# Designing a minibinder for an SCP2 domain-containing protein

The target is an SCP2 domain-containing protein from Candidatus Yanofskybacteria.

Target sequence: MKIIFSIKNKKFIEIYLKHGKKTLTEPRLTITSNFDILLITTLDKIVRSNKIERLSLKSVEIRGKMTFGAVSSVILKTTAKALNF

Starting binder sequence: SLEAYEEFFDEFFDYLVEISKDEDDELYKKVINIKELSYEAFQELVDDDDDDDDVKKNLEKFFMFLLRLLKFFGIDEEDVELIKELYDDFPENN

Co-folded model of the target and the binder:
Amino acid sequence: MKIIFSIKNKKFIEIYLKHGKKTLTEPRLTITSNFDILLITTLDKIVRSNKIERLSLKSVEIRGKMTFGAVSSVILKTTAKALNF
Amino acid sequence: SLEAYEEFFDEFFDYLVEISKDEDDELYKKVINIKELSYEAFQELVDDDDDDDDVKKNLEKFFMFLLRLLKFFGIDEEDVELIKELYDDFPENN
């Protein structure tokens, strides 16, 4: 299982859950003042819906260019690094 | 002050390390990693903006994010709430 944080533009990202070449889910998250809440809540839904162990998910990447503000960029990067550890 | 935020992060992570140490080895490793990542993020947010008031707002938002991230990985809500109470008593709330 692999998670991809795909940066589409300055307004939103998409989160892909992949099993091999197959995309199982692809929710879209808007970059707003609530991005921190939305990011974690969406990840929680993905792991529960797909019965993924939270501590075992270690294949996460960010695709695309960081085009949004510093706080949202740091939140996304920190989340990806923490998941990969 | 920013120094006060650094001291708060130190105390915050000292507590989390202690409570996770004997519970779950994978959770303990995640807490250590998130601690290291938070210092990198702290520096990045401080360097991004010269206005101390803007930096303080960004650090507060990042701290609230850290609580959500730690809860996601398995830190009990009771412990997260205790840490939040310590933050609310923090002098920088004035």
């Amino acid at each position: 299982m692999k998670i991809i944080f795909s940066i589409k533009n300055k307004k939103f990202i998409e989160i892909y859950l992949k099993h091999g070449k197959k995309t199982l889910t692809e929710p879209r998250l808007t970059i707003t003042s609530n991005f921190d809440i939305l990011l974690i809540t969406t990840l929680d839904k993905i792991v529960r819906s797909n019965k993924i162990e939270r501590l075992s998910l270690k294949s996460v990447e960010i695709r695309g260019k960081m085009t949004f503000g510093a706080v949202s960029s740091v939140i996304l990067k920190t989340t990806a690094k923490a998941l990969n550890f | 002050s920013l120094e006060a935020y650094e001291e708060f992060f130190d105390e915050f992570f000292d507590y989390l390390v202690e409570i996770s140490k004997d519970e779950d080895d994978e959770l303990y490793k995640k807490v250590i990693n998130i601690k290291e990542l938070s210092y990198e993020a702290f520096q990045e947010l401080v360097d991004d903006d010269d206005d101390d008031d803007d930096v303080k707002k960004n650090l507060e938002k990042f701290f609230m994010f850290l609580l959500r991230l730690l809860k996601f990985f398995g830190i009990d809500e009771e412990d997260v709430e205790l840490i939040k109470e310590l933050y609310d008593d923090f002098p920088e709330n004035n």

All structures and binding outcomes here are computed predictions, not measurements.

## Design 1

The binder mutations Glu44→Lys, Phe65→Met and Phe72→Lys make binding far less likely, by the model. No reliable complex emerges, so only the old contacts offer clues. Phe72 lay against the target's Ile40, Leu43, Val47 and Leu83, a greasy patch that probably suits lysine poorly. Phe65 covered target Ile40 and Ile75, and Glu44 paired with target Lys77, which a lysine could repel. The starting binder remains the current lead.

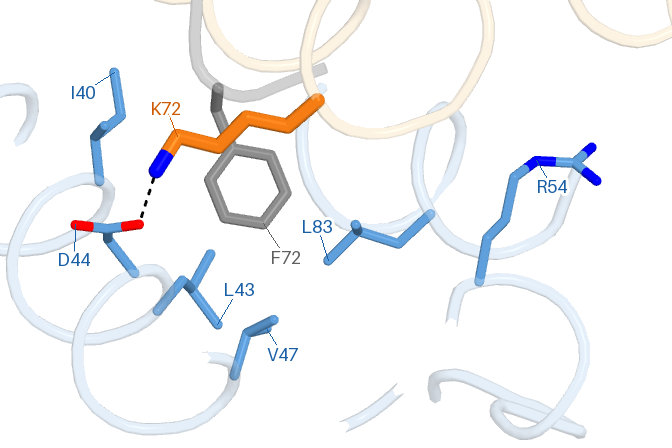
Phe72→Lys beside target Ile40, Leu43, Val47 and Leu83, with the old side chain gray, the new one orange and the target blue. The close-ups each come from a single predicted structure, whose polar contacts are dashed; the discussion ignores those that don't recur across predictions.

## Design 2

With Glu40→Ala, Leu45→Ala and Phe62→Tyr, the binder is less likely to bind in the model. The alanines give up a salt bridge to target Lys81 and packing on target Ala70, Val71 and Val74, while Tyr62 keeps target Val74 but loses Thr78. Thinner hydrophobic coverage of this target helix is a plausible cause. The lead is unchanged.

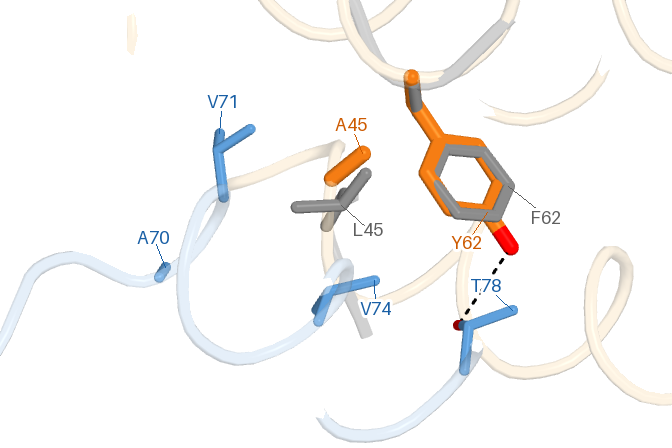
Phe62→Tyr and Leu45→Ala with target Ala70, Val71, Val74 and Thr78.

## Design 3

Glu26→Lys, Asn33→Phe and Glu60→Arg yield a design the model finds more likely to bind. Asn33 touched only the target's Phe85, whereas the phenylalanine also reaches Lys81 and Ala82. That added nonpolar contact may outweigh the salt bridge to target Lys58 lost at position 26, although no mutation is tested alone. Arg60 makes no steady contact. All three carry forward into the new lead.

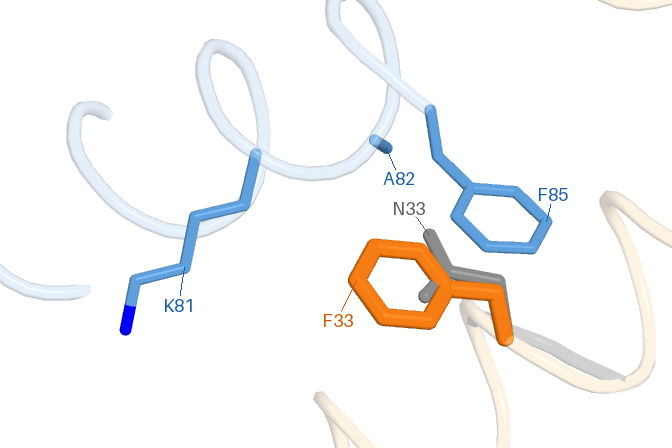
Asn33→Phe with target Lys81, Ala82 and Phe85.

## Design 4

Ile34→Thr, Glu44→Ser and Phe72→Tyr leave the binder less likely to bind, by the model, and are dropped. Thr34 only grazes target Ala82, and Ser44 loses the salt bridge to target Lys77. Tyr72 stays in its patch but gives up target Val47 and the backbone hydrogen bond to Arg54, perhaps because the added hydroxyl shifts the ring.

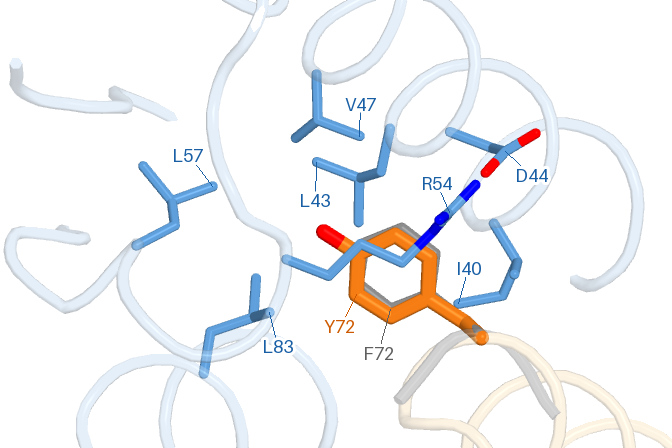
Phe72→Tyr among target Ile40, Leu43, Val47, Arg54 and Leu83.

## Design 5

After Glu36→Lys, Arg68→Lys and Leu86→Asp, predicted binding is about as likely as for the current lead, which stays. Binder positions 36 and 86 have no steady target contact. Lys68 preserves packing on target Ile37 and Ile40 and gains a salt bridge to target Asp36, while the binder's Lys61 loses its own, so the exchange may simply cancel.

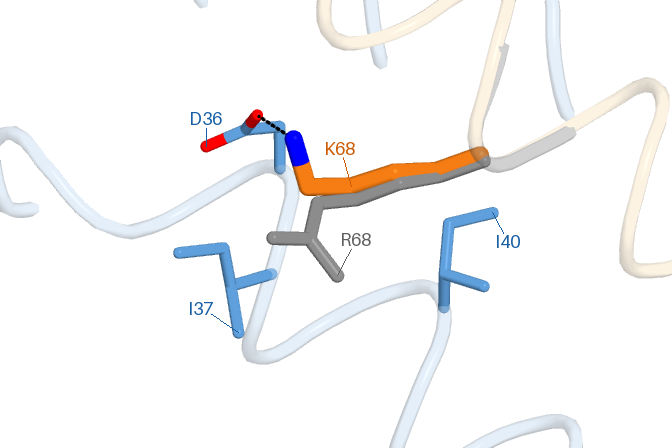
Arg68→Lys with target Asp36, Ile37 and Ile40.

## Design 6

Leu27→Tyr, Phe72→Ser and Phe73→Leu produce a binder that is far less likely to bind, according to the model. Ser72 hydrogen-bonds to target Asp44 but abandons the hydrophobic patch. Leu73 merely brushes target Ala82, where the ring also covered Arg54, Leu55 and Leu83, and Tyr27 makes no steady contact. A polar bond seems a poor trade for this much packing, and the lead stands.

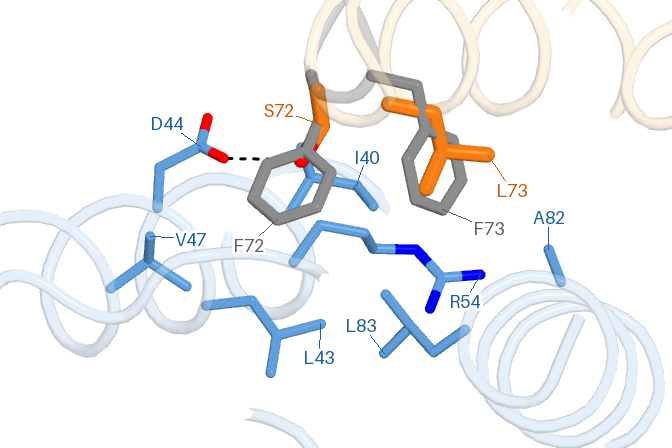
Phe72→Ser and Phe73→Leu with target Leu43, Asp44, Val47, Ala82 and Leu83.

## Design 7

The model rates a design with Lys30→His, Phe33→Tyr and Asp48→Pro as less likely to bind. His30 keeps a hydrogen bond to the backbone of target Ala82 but loses the one to Phe85. Tyr33 no longer packs on target Lys81, and Pro48 leaves target Ala70. Proline can also disturb a helix, which might explain why nearby binder Leu45 loses Ala70 too. None is kept.

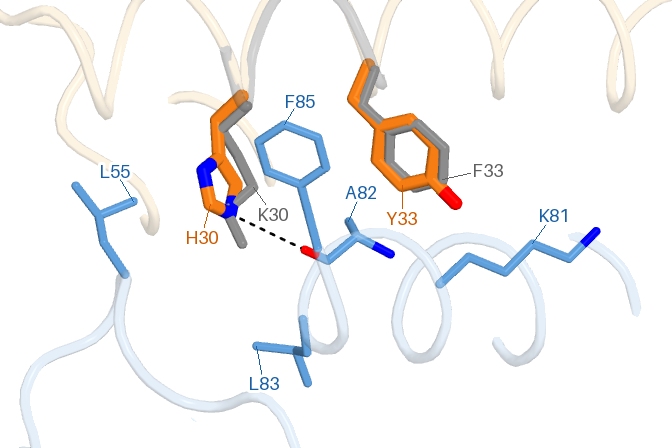
Lys30→His and Phe33→Tyr with target Leu55, Lys81, Ala82 and Phe85.

## Design 8

Combining Lys30→Gly, Ala41→Gln and Phe65→Leu makes binding less likely in the model. Glycine has no side chain to reach the target backbone or Leu55, and Leu65 retains target Ile40, Ile75 and Thr78 but not Asp36 or Thr79. Gln41 packs on target Val74, apparently too little to compensate. The current lead holds.

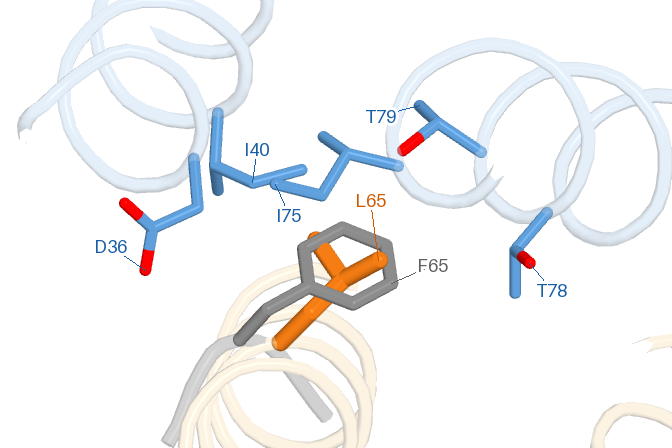
Phe65→Leu with target Asp36, Ile40, Ile75, Thr78 and Thr79.

## Design 9

Asn58→Gln, Phe62→Trp and Phe72→Leu are rejected, being far less likely to bind by the model. Gln58 still touches target Val71, and Trp62 adds target Ile75, but Leu72 falls short of target Val47 and Leu83. Binder residues Glu44 and Leu45 lose contacts too, suggesting that the bulky tryptophan crowds its neighbours. Either that or the underfilled patch at 72 could be responsible.

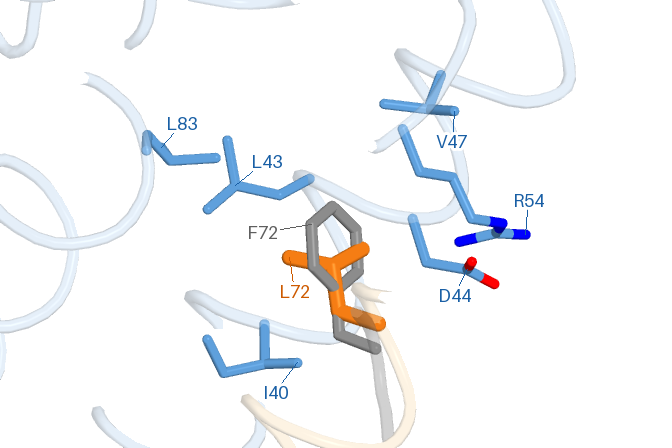
Phe72→Leu among target Ile40, Leu43, Val47, Arg54 and Leu83.

## Design 10

Glu40→Val, Leu45→Phe and Asp48→Leu leave the modelled likelihood of binding essentially unchanged, and the lead stays. Phe45 covers target Val71 and Val74, while Leu48 covers Ala70. The salt bridges to target Lys77 and Lys81 both disappear, so they seem dispensable, at least when this nonpolar surface remains covered, as it was not in Design 2.

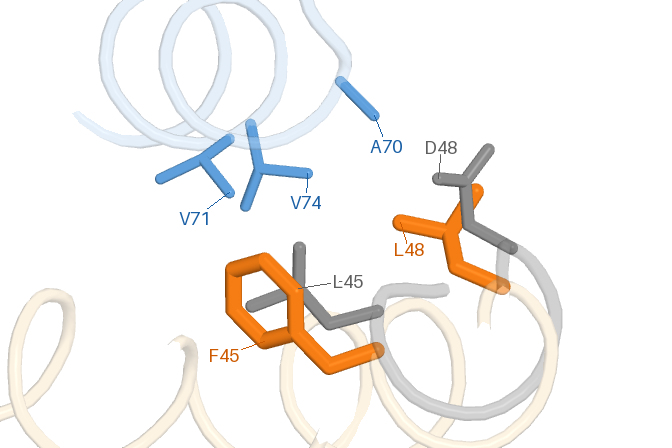
Leu45→Phe and Asp48→Leu with target Ala70, Val71 and Val74.

## Design 11

Binding becomes less likely, by the model, with Lys30→Arg, Leu37→Glu and Arg68→Tyr. Arg30 keeps the positive charge but loses target Leu55 and the hydrogen bond to the Phe85 backbone. Glu37 gains a salt bridge to target Lys81 at the expense of packing on Thr78 and Ala82, probably a poor exchange. Tyr68 preserves the old contacts. These mutations are discarded.

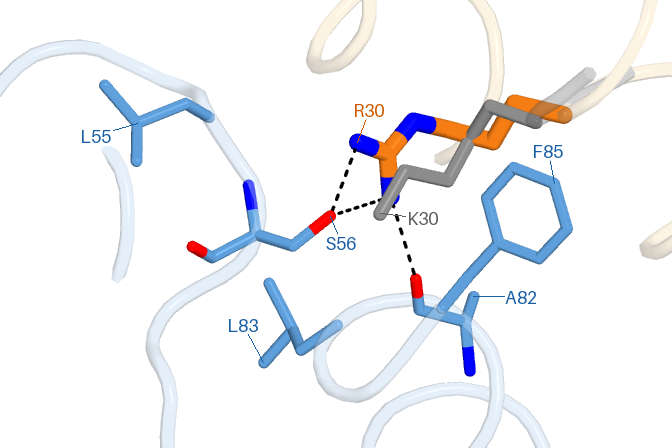
Lys30→Arg with target Leu55, Ala82, Leu83 and Phe85.

## Design 12

A binder carrying Leu37→Phe, Lys61→Tyr and Phe65→Gln is far less likely to bind, the model predicts. Phe37 loses target Ala82, and Tyr61 loses both the salt bridge to target Asp36 and the hydrogen bond to the Ser33 backbone. Gln65 hydrogen-bonds to target Thr79 but leaves Ile40 and Thr78. As in Design 6, a new polar bond appears not to repay lost packing. The lead is retained.

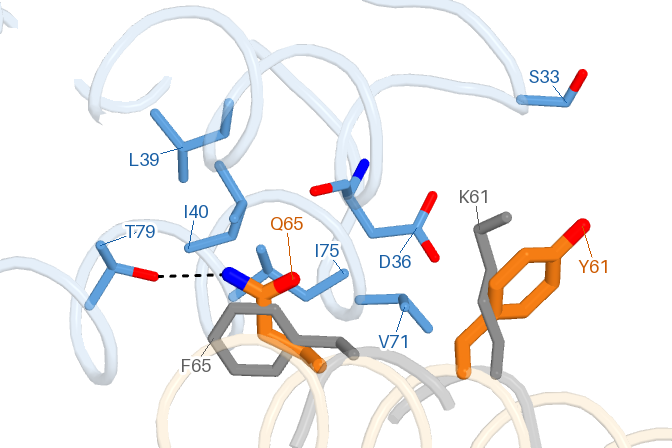
Phe65→Gln and Lys61→Tyr with target Ser33, Asp36, Ile40, Ile75 and Thr79.

## Design 13

Asp24→Glu, Ala41→Leu and Phe62→Leu give a design less likely to bind in the model, so it is set aside. Glu24 still just skims target Leu55. Leu41 takes over target Val74 and Thr78 as position 62 loses them, but neighbouring binder Leu37 loses Thr78 and Ala82. The larger side chain at 41 may be propping the helices apart.

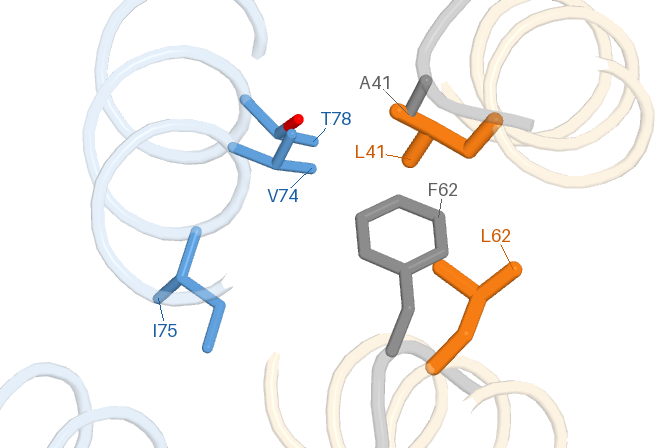
Ala41→Leu and Phe62→Leu with target Val74, Ile75 and Thr78.

## Design 14

With Phe33→Tyr, Phe65→Leu and Phe72→Ile, the model finds binding far less likely. It cannot place the binder with confidence, leaving no new contacts to read. Tyr33 and Leu65 each appeared in designs with milder setbacks, so suspicion falls on Ile72, which may underfill its patch, or on the accumulated changes. The lead stays.

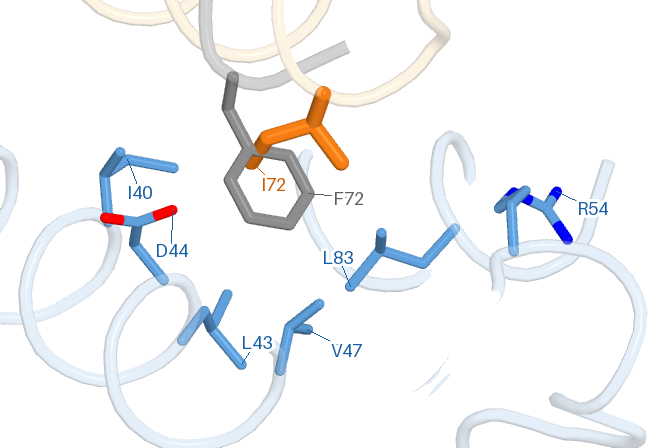
Phe72→Ile among target Ile40, Leu43, Val47, Arg54 and Leu83.

## Design 15

Ser20→Ala, Asp48→Ser and Phe62→Leu give a design more likely to bind, by the model, and it becomes the current lead. The contacts do not explain the gain: Ala20 has no steady contact, Ser48 only grazes target Ala70, and Leu62 hardly reaches target Val74. Since Leu62 also appeared in Design 13, that setback probably owed more to the accompanying mutations.

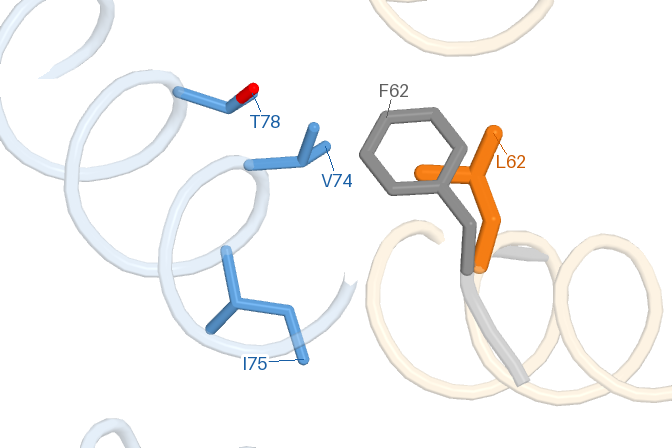
Phe62→Leu with target Val74, Ile75 and Thr78.

## Design 16

Lys30→Ser, Lys61→Arg and Leu69→Phe make the new lead far less likely to bind in the model, and are not kept. No dependable pose is found. Serine is probably too short to replace Lys30's hydrogen bonds, and arginine may fit differently at target Ser33 and Asp36. Leu69 lightly touched target Ile40, Thr78, Thr79 and Ala82, in a central spot where a ring might not fit.

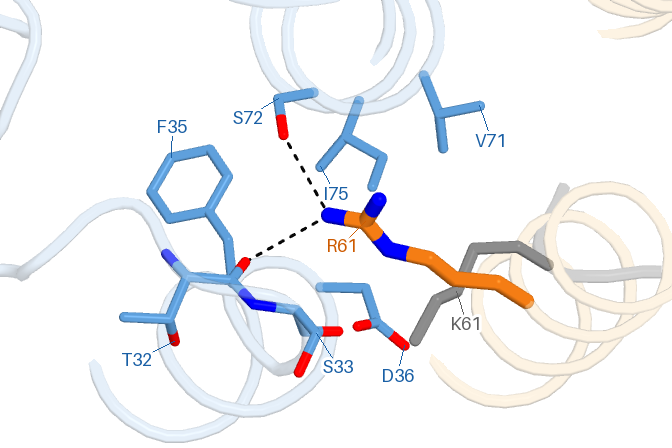
Lys61→Arg with target Ser33, Asp36, Val71 and Ile75.

## Design 17

The model sees little difference in the likelihood of binding after Glu7→Asn, Asp22→Lys and Asp24→Ser. Positions 7 and 22, on the binder's first helix, make no steady target contact. Loop residue 24 loses a faint touch on target Leu55, which binder Leu27 now packs against. This periphery seems tolerant, and the lead is unchanged.

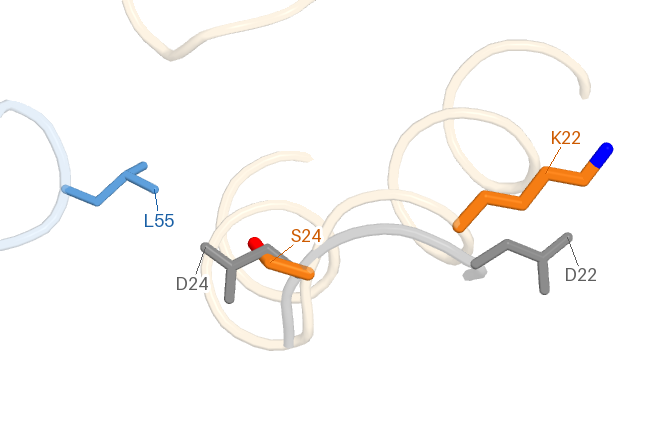
Asp24→Ser and Asp22→Lys with target Leu55.

## Design 18

Tyr5→Trp, Asp14→Ser and Lys29→Ala leave the binder about as likely to bind as the current lead, by the model. Positions 5 and 14 have no steady target contact, and Ala29 brushes target Phe85 just as lysine did. The interface is essentially the same, and the lead stays.

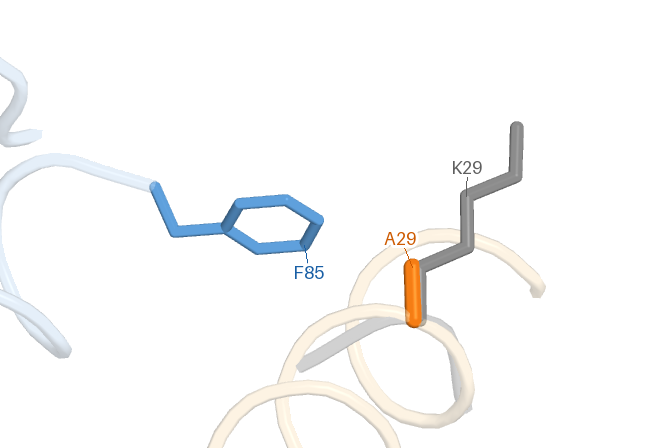
Lys29→Ala with target Phe85.

## Design 19

Under Lys30→Phe, Phe33→Ala and Leu69→Lys, the design is far less likely to bind, by the model, and is dropped. No trustworthy complex results. Phenylalanine cannot make Lys30's hydrogen bonds, alanine removes the ring that covered target Lys81, Ala82 and Phe85, and Lys69 may bury a charge. Any of these could contribute.

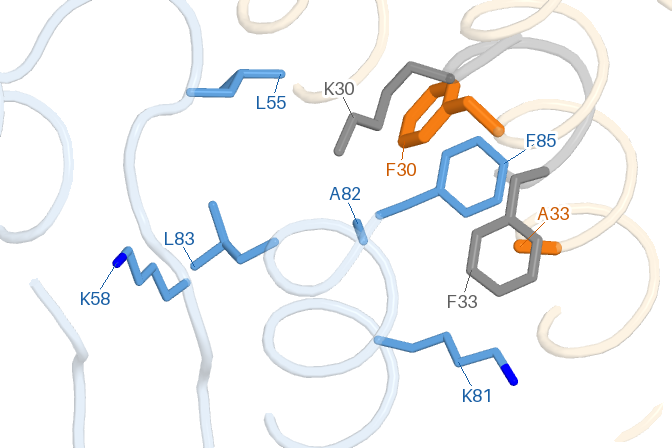
Lys30→Phe and Phe33→Ala with target Leu55, Lys81, Ala82 and Phe85.

## The best design

Design 15 is the best overall, with a confidently predicted interface, and is more likely to bind than the starting binder, by the model. It carries Ser20→Ala, Glu26→Lys, Asn33→Phe, Asp48→Ser, Glu60→Arg and Phe62→Leu.

Final binder sequence: SLEAYEEFFDEFFDYLVEIAKDEDDKLYKKVIFIKELSYEAFQELVDSDDDDDDVKKNLRKLFMFLLRLLKFFGIDEEDVELIKELYDDFPENN

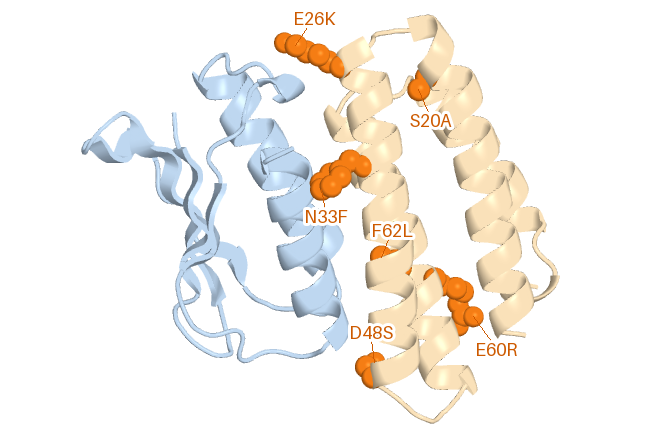
The final complex, with the target pale blue, the binder pale orange and side chains that differ from the start as orange spheres.

## What this target wants

The predictions favor broad hydrophobic packing from the binder's second and third helices, though grouped mutations make each preference an inference. Phenylalanine is favored at 72, against target Leu43, Val47 and Leu83; at 65, against target Ile40, Ile75 and Thr78; and at 73, against target Leu55 and Leu83. Every design replacing Phe72 or Phe65 fares worse. Phe33 suits target Lys81, Ala82 and Phe85, with binder Ile34 and Leu37 packing alongside. Position 45 appears to need a sizeable nonpolar residue over target Val71 and Val74.

Among polar contacts, the predictions favor Lys30, which hydrogen-bonds to the backbone of target Ala82 and Phe85, and more tentatively Lys61, beside target Ser33 and Asp36. Position 68 accepts arginine or lysine. The salt bridges from Glu40 and Glu44 seem optional, and the first-helix positions tested are tolerant.

The model disfavors trading hydrophobic packing for a hydrogen bond or salt bridge. Its results also advise against proline at 48, a ring or charge at 69, and added bulk at 41 or 62, where alanine and leucine respectively suffice.